Minibinder variants against YajD

The target is the putative HNH nuclease YajD from Shewanella.

Target sequence: MYVATYRGEGRRTKHYKSEKAALKSIRSWLKKHSQQGYSVGLMGPDISPTEYHEWEVIPFDEPKILSFYNSKKWNDLKAEAFERYGNKCACCGRSPEHNVIMHVDHIKPRSKHPELELDINNLQILCEHCNTGKSDKFETDWRT

Starting binder sequence: NNYARTLMVVGFRKGKNALNVMVIPRNGFYYMYAEKEKPGFETFKFKTKKQVMKKAKSTIKKILKRGYTITITYEQ

Computed backbone of the complex, before any changes:
Amino acid sequence: MYVATYRGEGRRTKHYKSEKAALKSIRSWLKKHSQQGYSVGLMGPDISPTEYHEWEVIPFDEPKILSFYNSKKWNDLKAEAFERYGNKCACCGRSPEHNVIMHVDHIKPRSKHPELELDINNLQILCEHCNTGKSDKFETDWRT
Amino acid sequence: NNYARTLMVVGFRKGKNALNVMVIPRNGFYYMYAEKEKPGFETFKFKTKKQVMKKAKSTIKKILKRGYTITITYEQ
């Protein structure tokens, strides 16, 4: 159990199952309140108790989602998906000539199926409206 | 399992203040971390579980005497 004490206008205690979850929350909260001079104390197994005053000193991995969608591998795969499946919505049949933005959709979402993130057989073309409606709630394959 | 490695946590509150005491095994020793009223921590290291639990009970009594109330107790 990791215990964080958020020292704002008053103290709030929160509990975490992992150091990573604790540090993510602490960093976000300190960044949001960076002008108020707030701090967070953290204690837990396998760490020394530490007082965090600045969000910048907390270890931070670059958000994997931004890194993935900006990657050469993904951009190359997007181009391949448009070539293979065509620039037409698999769900509604609209194309750019209907003044809609086209997206490459992961049929099985990355959040639940990270092993399929670069699998072209897990990709379909959806217009912005159908893509928003699917989101990560559905795993529907409309290509057929 | 990080819950299995935490022997005890006691949380305290007095108005807008909150304090926590934690007991853990680490590197063949037993540690107690006690949060101070000012930002910061006290760390106590003991060879045995009996020693650290005795210190924890004494520390809890001192915090209660300062007018804090217990908000959470976890003990393995």

All structures and effects on binding described here come from computation, not from measurement.

Trial 1. The binder change K16D leaves predicted binding essentially unchanged, so the starting design remains the baseline. Both lysine and aspartate at this loop position form a backbone-to-backbone hydrogen bond with target R11. That bond needs no particular side chain, which probably explains why reversing the charge matters so little.

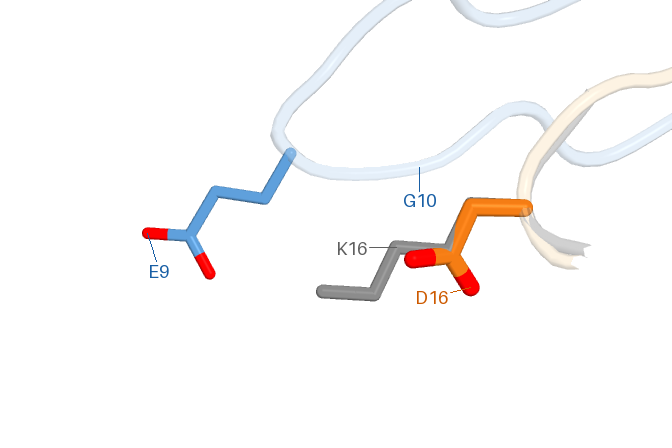
K16D near target E9 and G10, with the old side chain in gray, the new one in orange and target residues in blue. The close-ups each come from a single predicted structure, whose polar contacts are dashed; a bond that most other predictions lack is treated as absent in the text.

Trial 2. With N17D in strand 2 and Y33R in strand 3, the design scores far below the baseline. Binder N17 only grazes target R11, whereas Y33 rests against target M43 and P49. The variant cannot be placed reliably on the target, so its contacts are unknown. A charged arginine may suit that nonpolar patch poorly, but N17D could also contribute.

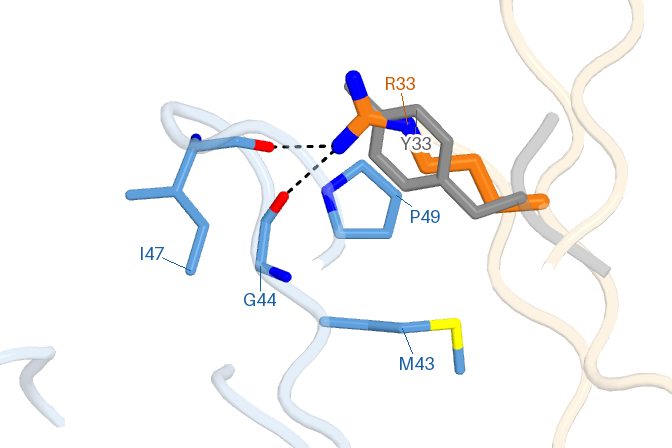
Y33R with target M43, G44, I47 and P49.

Trial 3. G40K, in a binder loop, is predicted to destabilize the complex. The glycine lies just within reach of target R7 and E51, and the variant has no dependable bound structure. Such faint contacts do not explain the loss, though the loop may need a backbone shape that glycine adopts more easily.

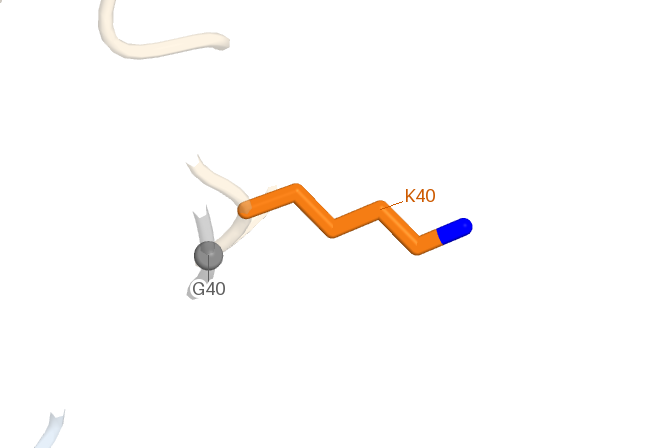
G40K in the binder, with no target residue near enough to be drawn.

Trial 4. The loop change K36E is expected to give a much weaker binder. K36 hydrogen-bonds to target R11 through its own backbone, and the variant's placement is uncertain. Glutamate could in principle make the same bond, so the cause may be indirect, perhaps a shift in the loop when a second negative charge arrives beside binder E37.

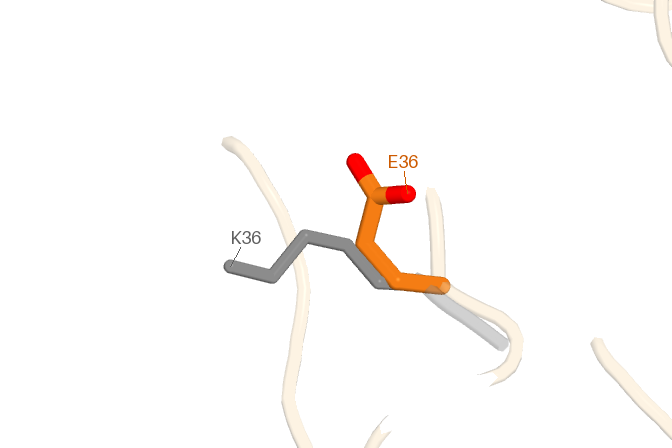
K36E, overlaid on the baseline pose, with no target residue close enough to show.

Trial 5. M22I in strand 2 is paired with K36L in the loop, and predicted binding is sharply reduced. Binder M22 lies across target V3, M43 and G44; no trustworthy pose emerges for the variant. Branched isoleucine may fit this surface less well than flexible methionine. Alternatively, removing K36 may be costly in itself, as trial 4 suggests.

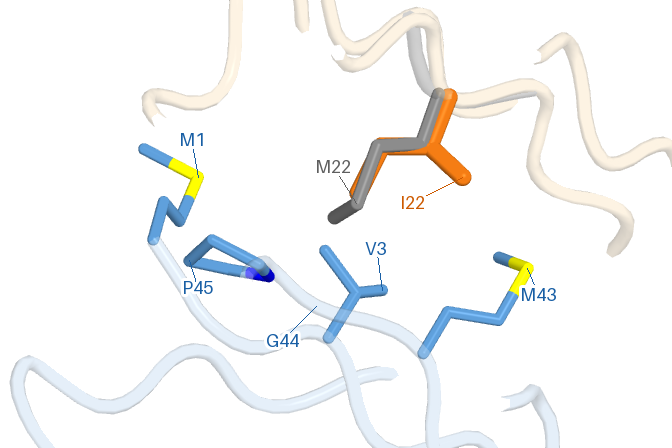
M22I among target M1, V3, M43, G44 and P45.

Trial 6. Combining N2D in a loop with F41H in strand 4 makes the design far less likely to bind, by the model. Binder N2 has no lasting contact with the target, while F41 covers target G41, M43, P49 and T50. The new contacts cannot be assigned with confidence. Putting a smaller, more polar ring on that patch is the likelier cause, although neither change is tested alone.

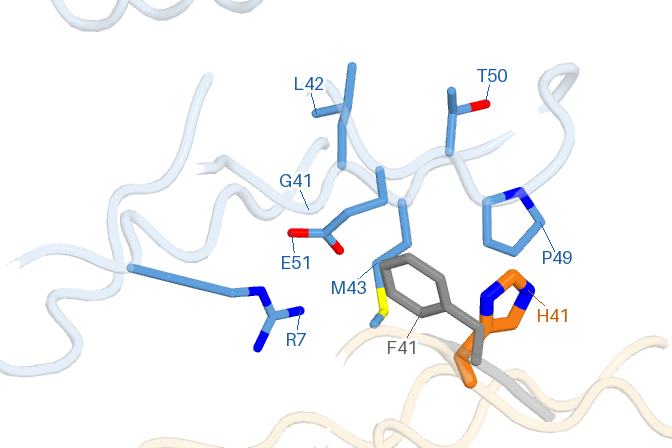
F41H, overlaid on the baseline pose, with target residues including G41, M43, P49 and T50.

Trial 7. R26V, in strand 2, scores below the baseline. The arginine leans against target I47 and hydrogen-bonds to its backbone, whereas valine keeps no consistent contact. The short, nonpolar side chain apparently lacks both the reach and the hydrogen-bond donor needed to hold this target loop.

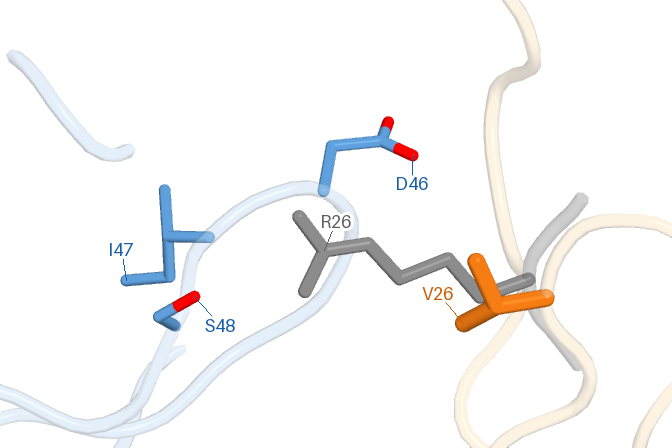
R26V beside target D46, I47 and S48.

Trial 8. R5Y in strand 1 and I72N in strand 5 together leave predicted binding about level, and the starting design is still the baseline. Binder position 5 only brushes target P45 with either side chain. I72 sits against target H15, which N72 scarcely reaches. The isoleucine contact seems to be worth little, unless the two changes offset each other.

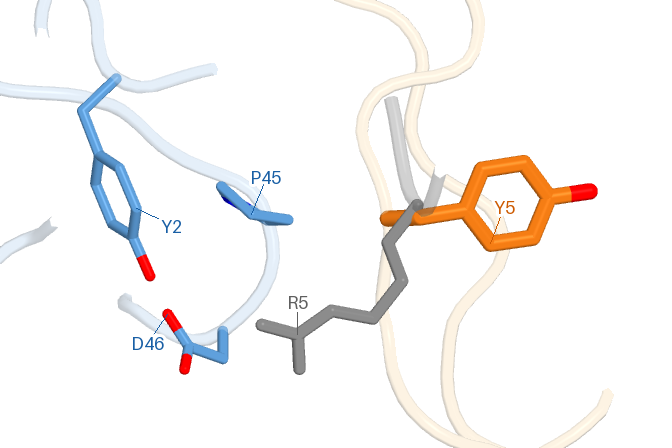
R5Y near target Y2, P45 and D46.

Trial 9. With Y33F and I72F, the design is expected to be a stronger binder and becomes the baseline. Binder F33 keeps the contact with target P49, but both it and binder N20 lose touch with target M43. F72 meets target H15, as isoleucine did. An aromatic ring may pair better with histidine, or removing the tyrosine hydroxyl may suit the nonpolar patch. The contacts do not show which change helps.

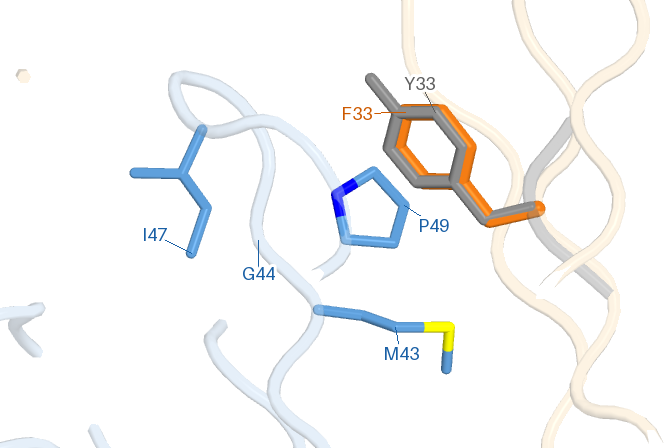
Y33F with target M43, G44, I47 and P49.

Trial 10. F33I scores about the same as the new baseline, so F33 stays. Isoleucine touches both target M43 and P49, and binder N20 regains its contact with M43. These added contacts bring no clear predicted benefit, suggesting that position 33 accepts either an aromatic or an aliphatic hydrophobic side chain.

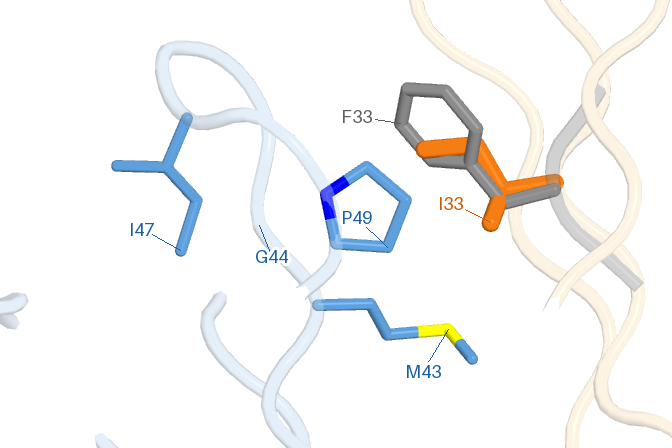
F33I with target M43, G44, I47 and P49.

Trial 11. Two changes in strand 2, N17Y and N20T, are predicted to destabilize the complex severely. Binder Y17, like the asparagine before it, hardly reaches target R11. T20 lies against target V3 and M43 but lacks the hydrogen bonds that N20 makes to target T5 and T13. Binder V9 also loses its contact with target V3. The missing hydrogen bonds are a plausible cause, though the tyrosine's effect cannot be separated.

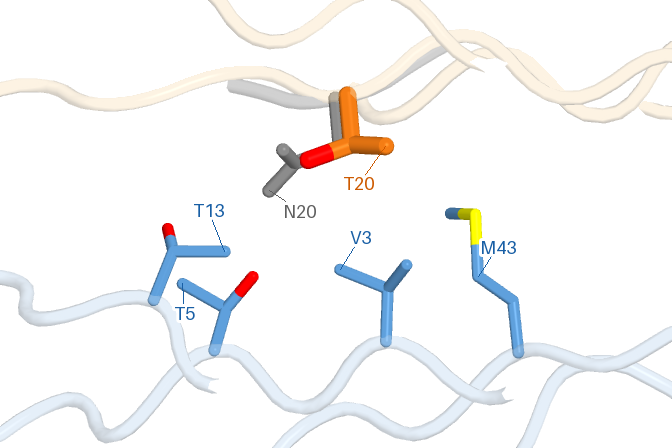
N20T among target V3, T5, T13 and M43.

Trial 12. E35R in strand 3 and Y74R in strand 5 greatly reduce predicted binding. In the baseline, binder E35 hydrogen-bonds to target T5 and forms a salt bridge with target R7, while Y74 rests on target M1. The variant yields no reliable bound arrangement. Arginine at 35 would probably turn attraction to R7 into repulsion, and losing the ring at 74 may add to the cost.

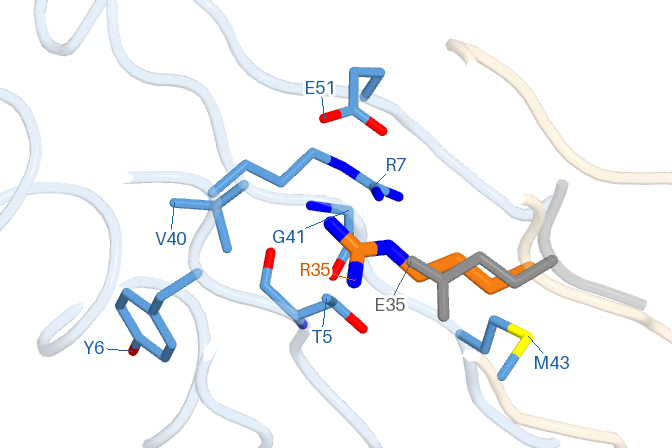
E35R, overlaid on the baseline pose, with target residues including T5, R7, M43 and E51.

Trial 13. N17M alone improves predicted binding and is carried into the baseline. Where asparagine only skims target R11, methionine settles against it. Arginine has a hydrocarbon stretch beneath its charged tip, and a flexible, nonpolar side chain may fit along it. The bulkier tyrosine in trial 11 makes no such close contact, so shape probably matters as well as size.

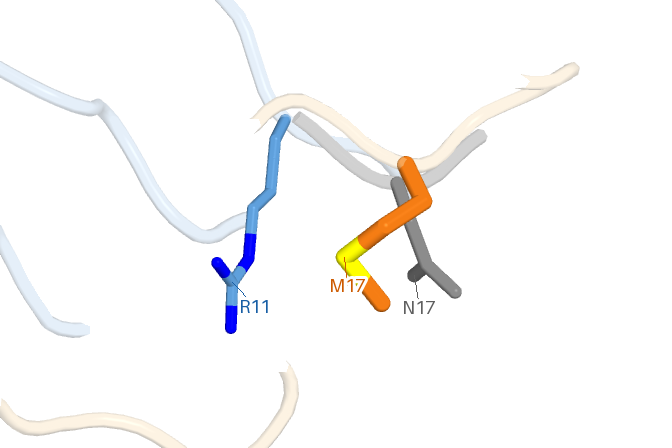
N17M beside target R11.

Trial 14. A variant with I24Y in strand 2 and F41S in strand 4 is expected to be a far weaker binder. In the baseline, binder I24 contacts target P45, and F41 spans target G41, M43 and P49. How the variant would sit is unresolved. Serine removes most of the nonpolar surface at 41, consistent with trial 6, but the larger tyrosine might also crowd P45.

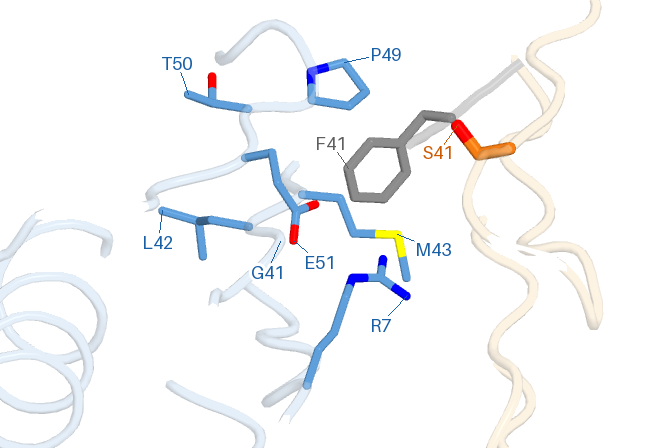
F41S with target residues including G41, M43, P49 and T50.

Trial 15. G11S in strand 1 and P25L in strand 2 are predicted to stabilize the complex, and both join the baseline. Binder S11 hydrogen-bonds to target H15, where glycine had no persistent contact. Neither proline nor leucine at 25 engages the target steadily. Elsewhere, binder A4 gains contacts with target P45 and D46, and binder F33 with target M43. The benefit could come from the new hydrogen bond, from a more regular strand without proline, or from both.

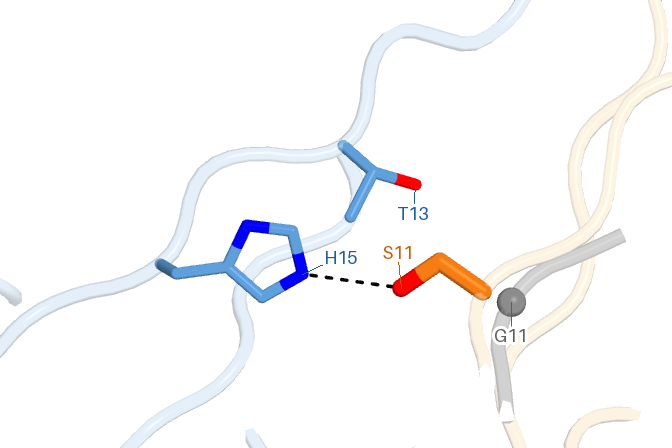
G11S near target T13 and H15.

Trial 16. With N20L and F41L, the design scores far below the baseline. Binder L20 touches target V3 and M43, but its side chain cannot hydrogen-bond to target T5 and T13. L41 keeps target M43 and P49 while losing G41. Binder R13 also loses its hydrogen bond to the backbone of target R11, although binder E35 gains a contact with target M43 and gives up a salt bridge with R11. Hydrophobic contact seems a poor substitute for the polar bonds and the broad ring, but the share of each change is unknown.

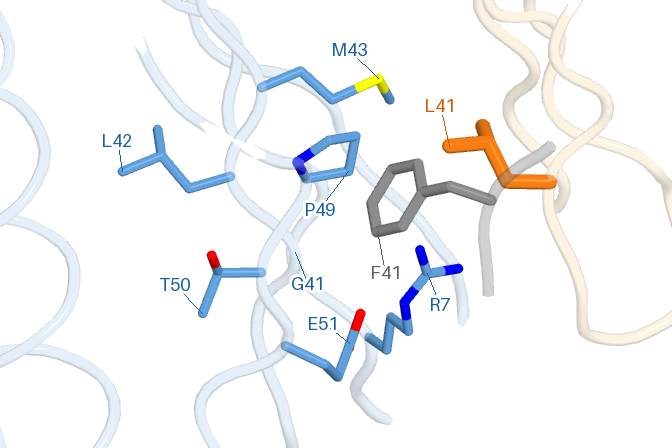
F41L with target residues including R7, G41, M43 and P49.

The best design overall is the one from trial 15, which carries G11S, N17M, P25L, Y33F and I72F. It is expected to be a much stronger binder than the start, and its interface is predicted with confidence.

Final binder sequence: NNYARTLMVVSFRKGKMALNVMVILRNGFYYMFAEKEKPGFETFKFKTKKQVMKKAKSTIKKILKRGYTITFTYEQ

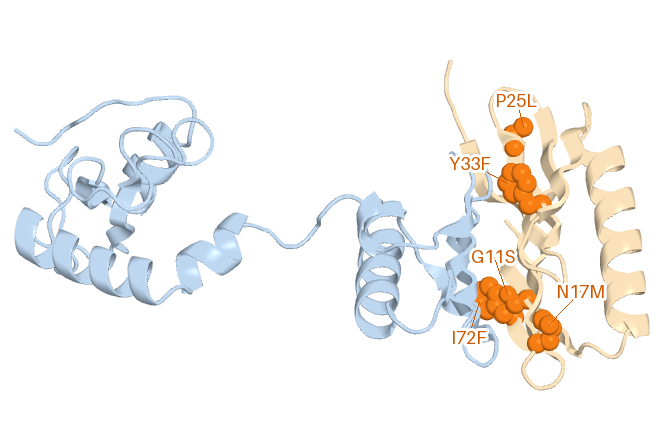
The final complex, with the target in pale blue, the binder in pale orange and the side chains that differ from the start as orange spheres.

The predictions favor a binder that covers the target's nonpolar surface around V3, M43, P45 and P49, here with M22, I24, F33 and F41. Binder position 33 accepts phenylalanine or isoleucine. Position 41 appears to need phenylalanine, though every replacement comes with a second change. Binder M17 adds a flexible hydrophobic contact with target R11, while the rings of binder F72 and Y74 lie against target M1, with F72 also meeting H15.

They also favor well-placed polar groups: binder N20 for target T5 and T13, an acidic E35 for target R7 and R11, a long donor at R26 for the backbone of target I47, and possibly S11 for target H15. Binder K36 and G40 are best kept, whereas position 16 tolerates a charge reversal. On the less certain evidence of paired changes, the things to avoid are positive charge at binder 33 or 35, smaller or polar residues at 41, and trading the hydrogen bonds at 20 for nonpolar contact.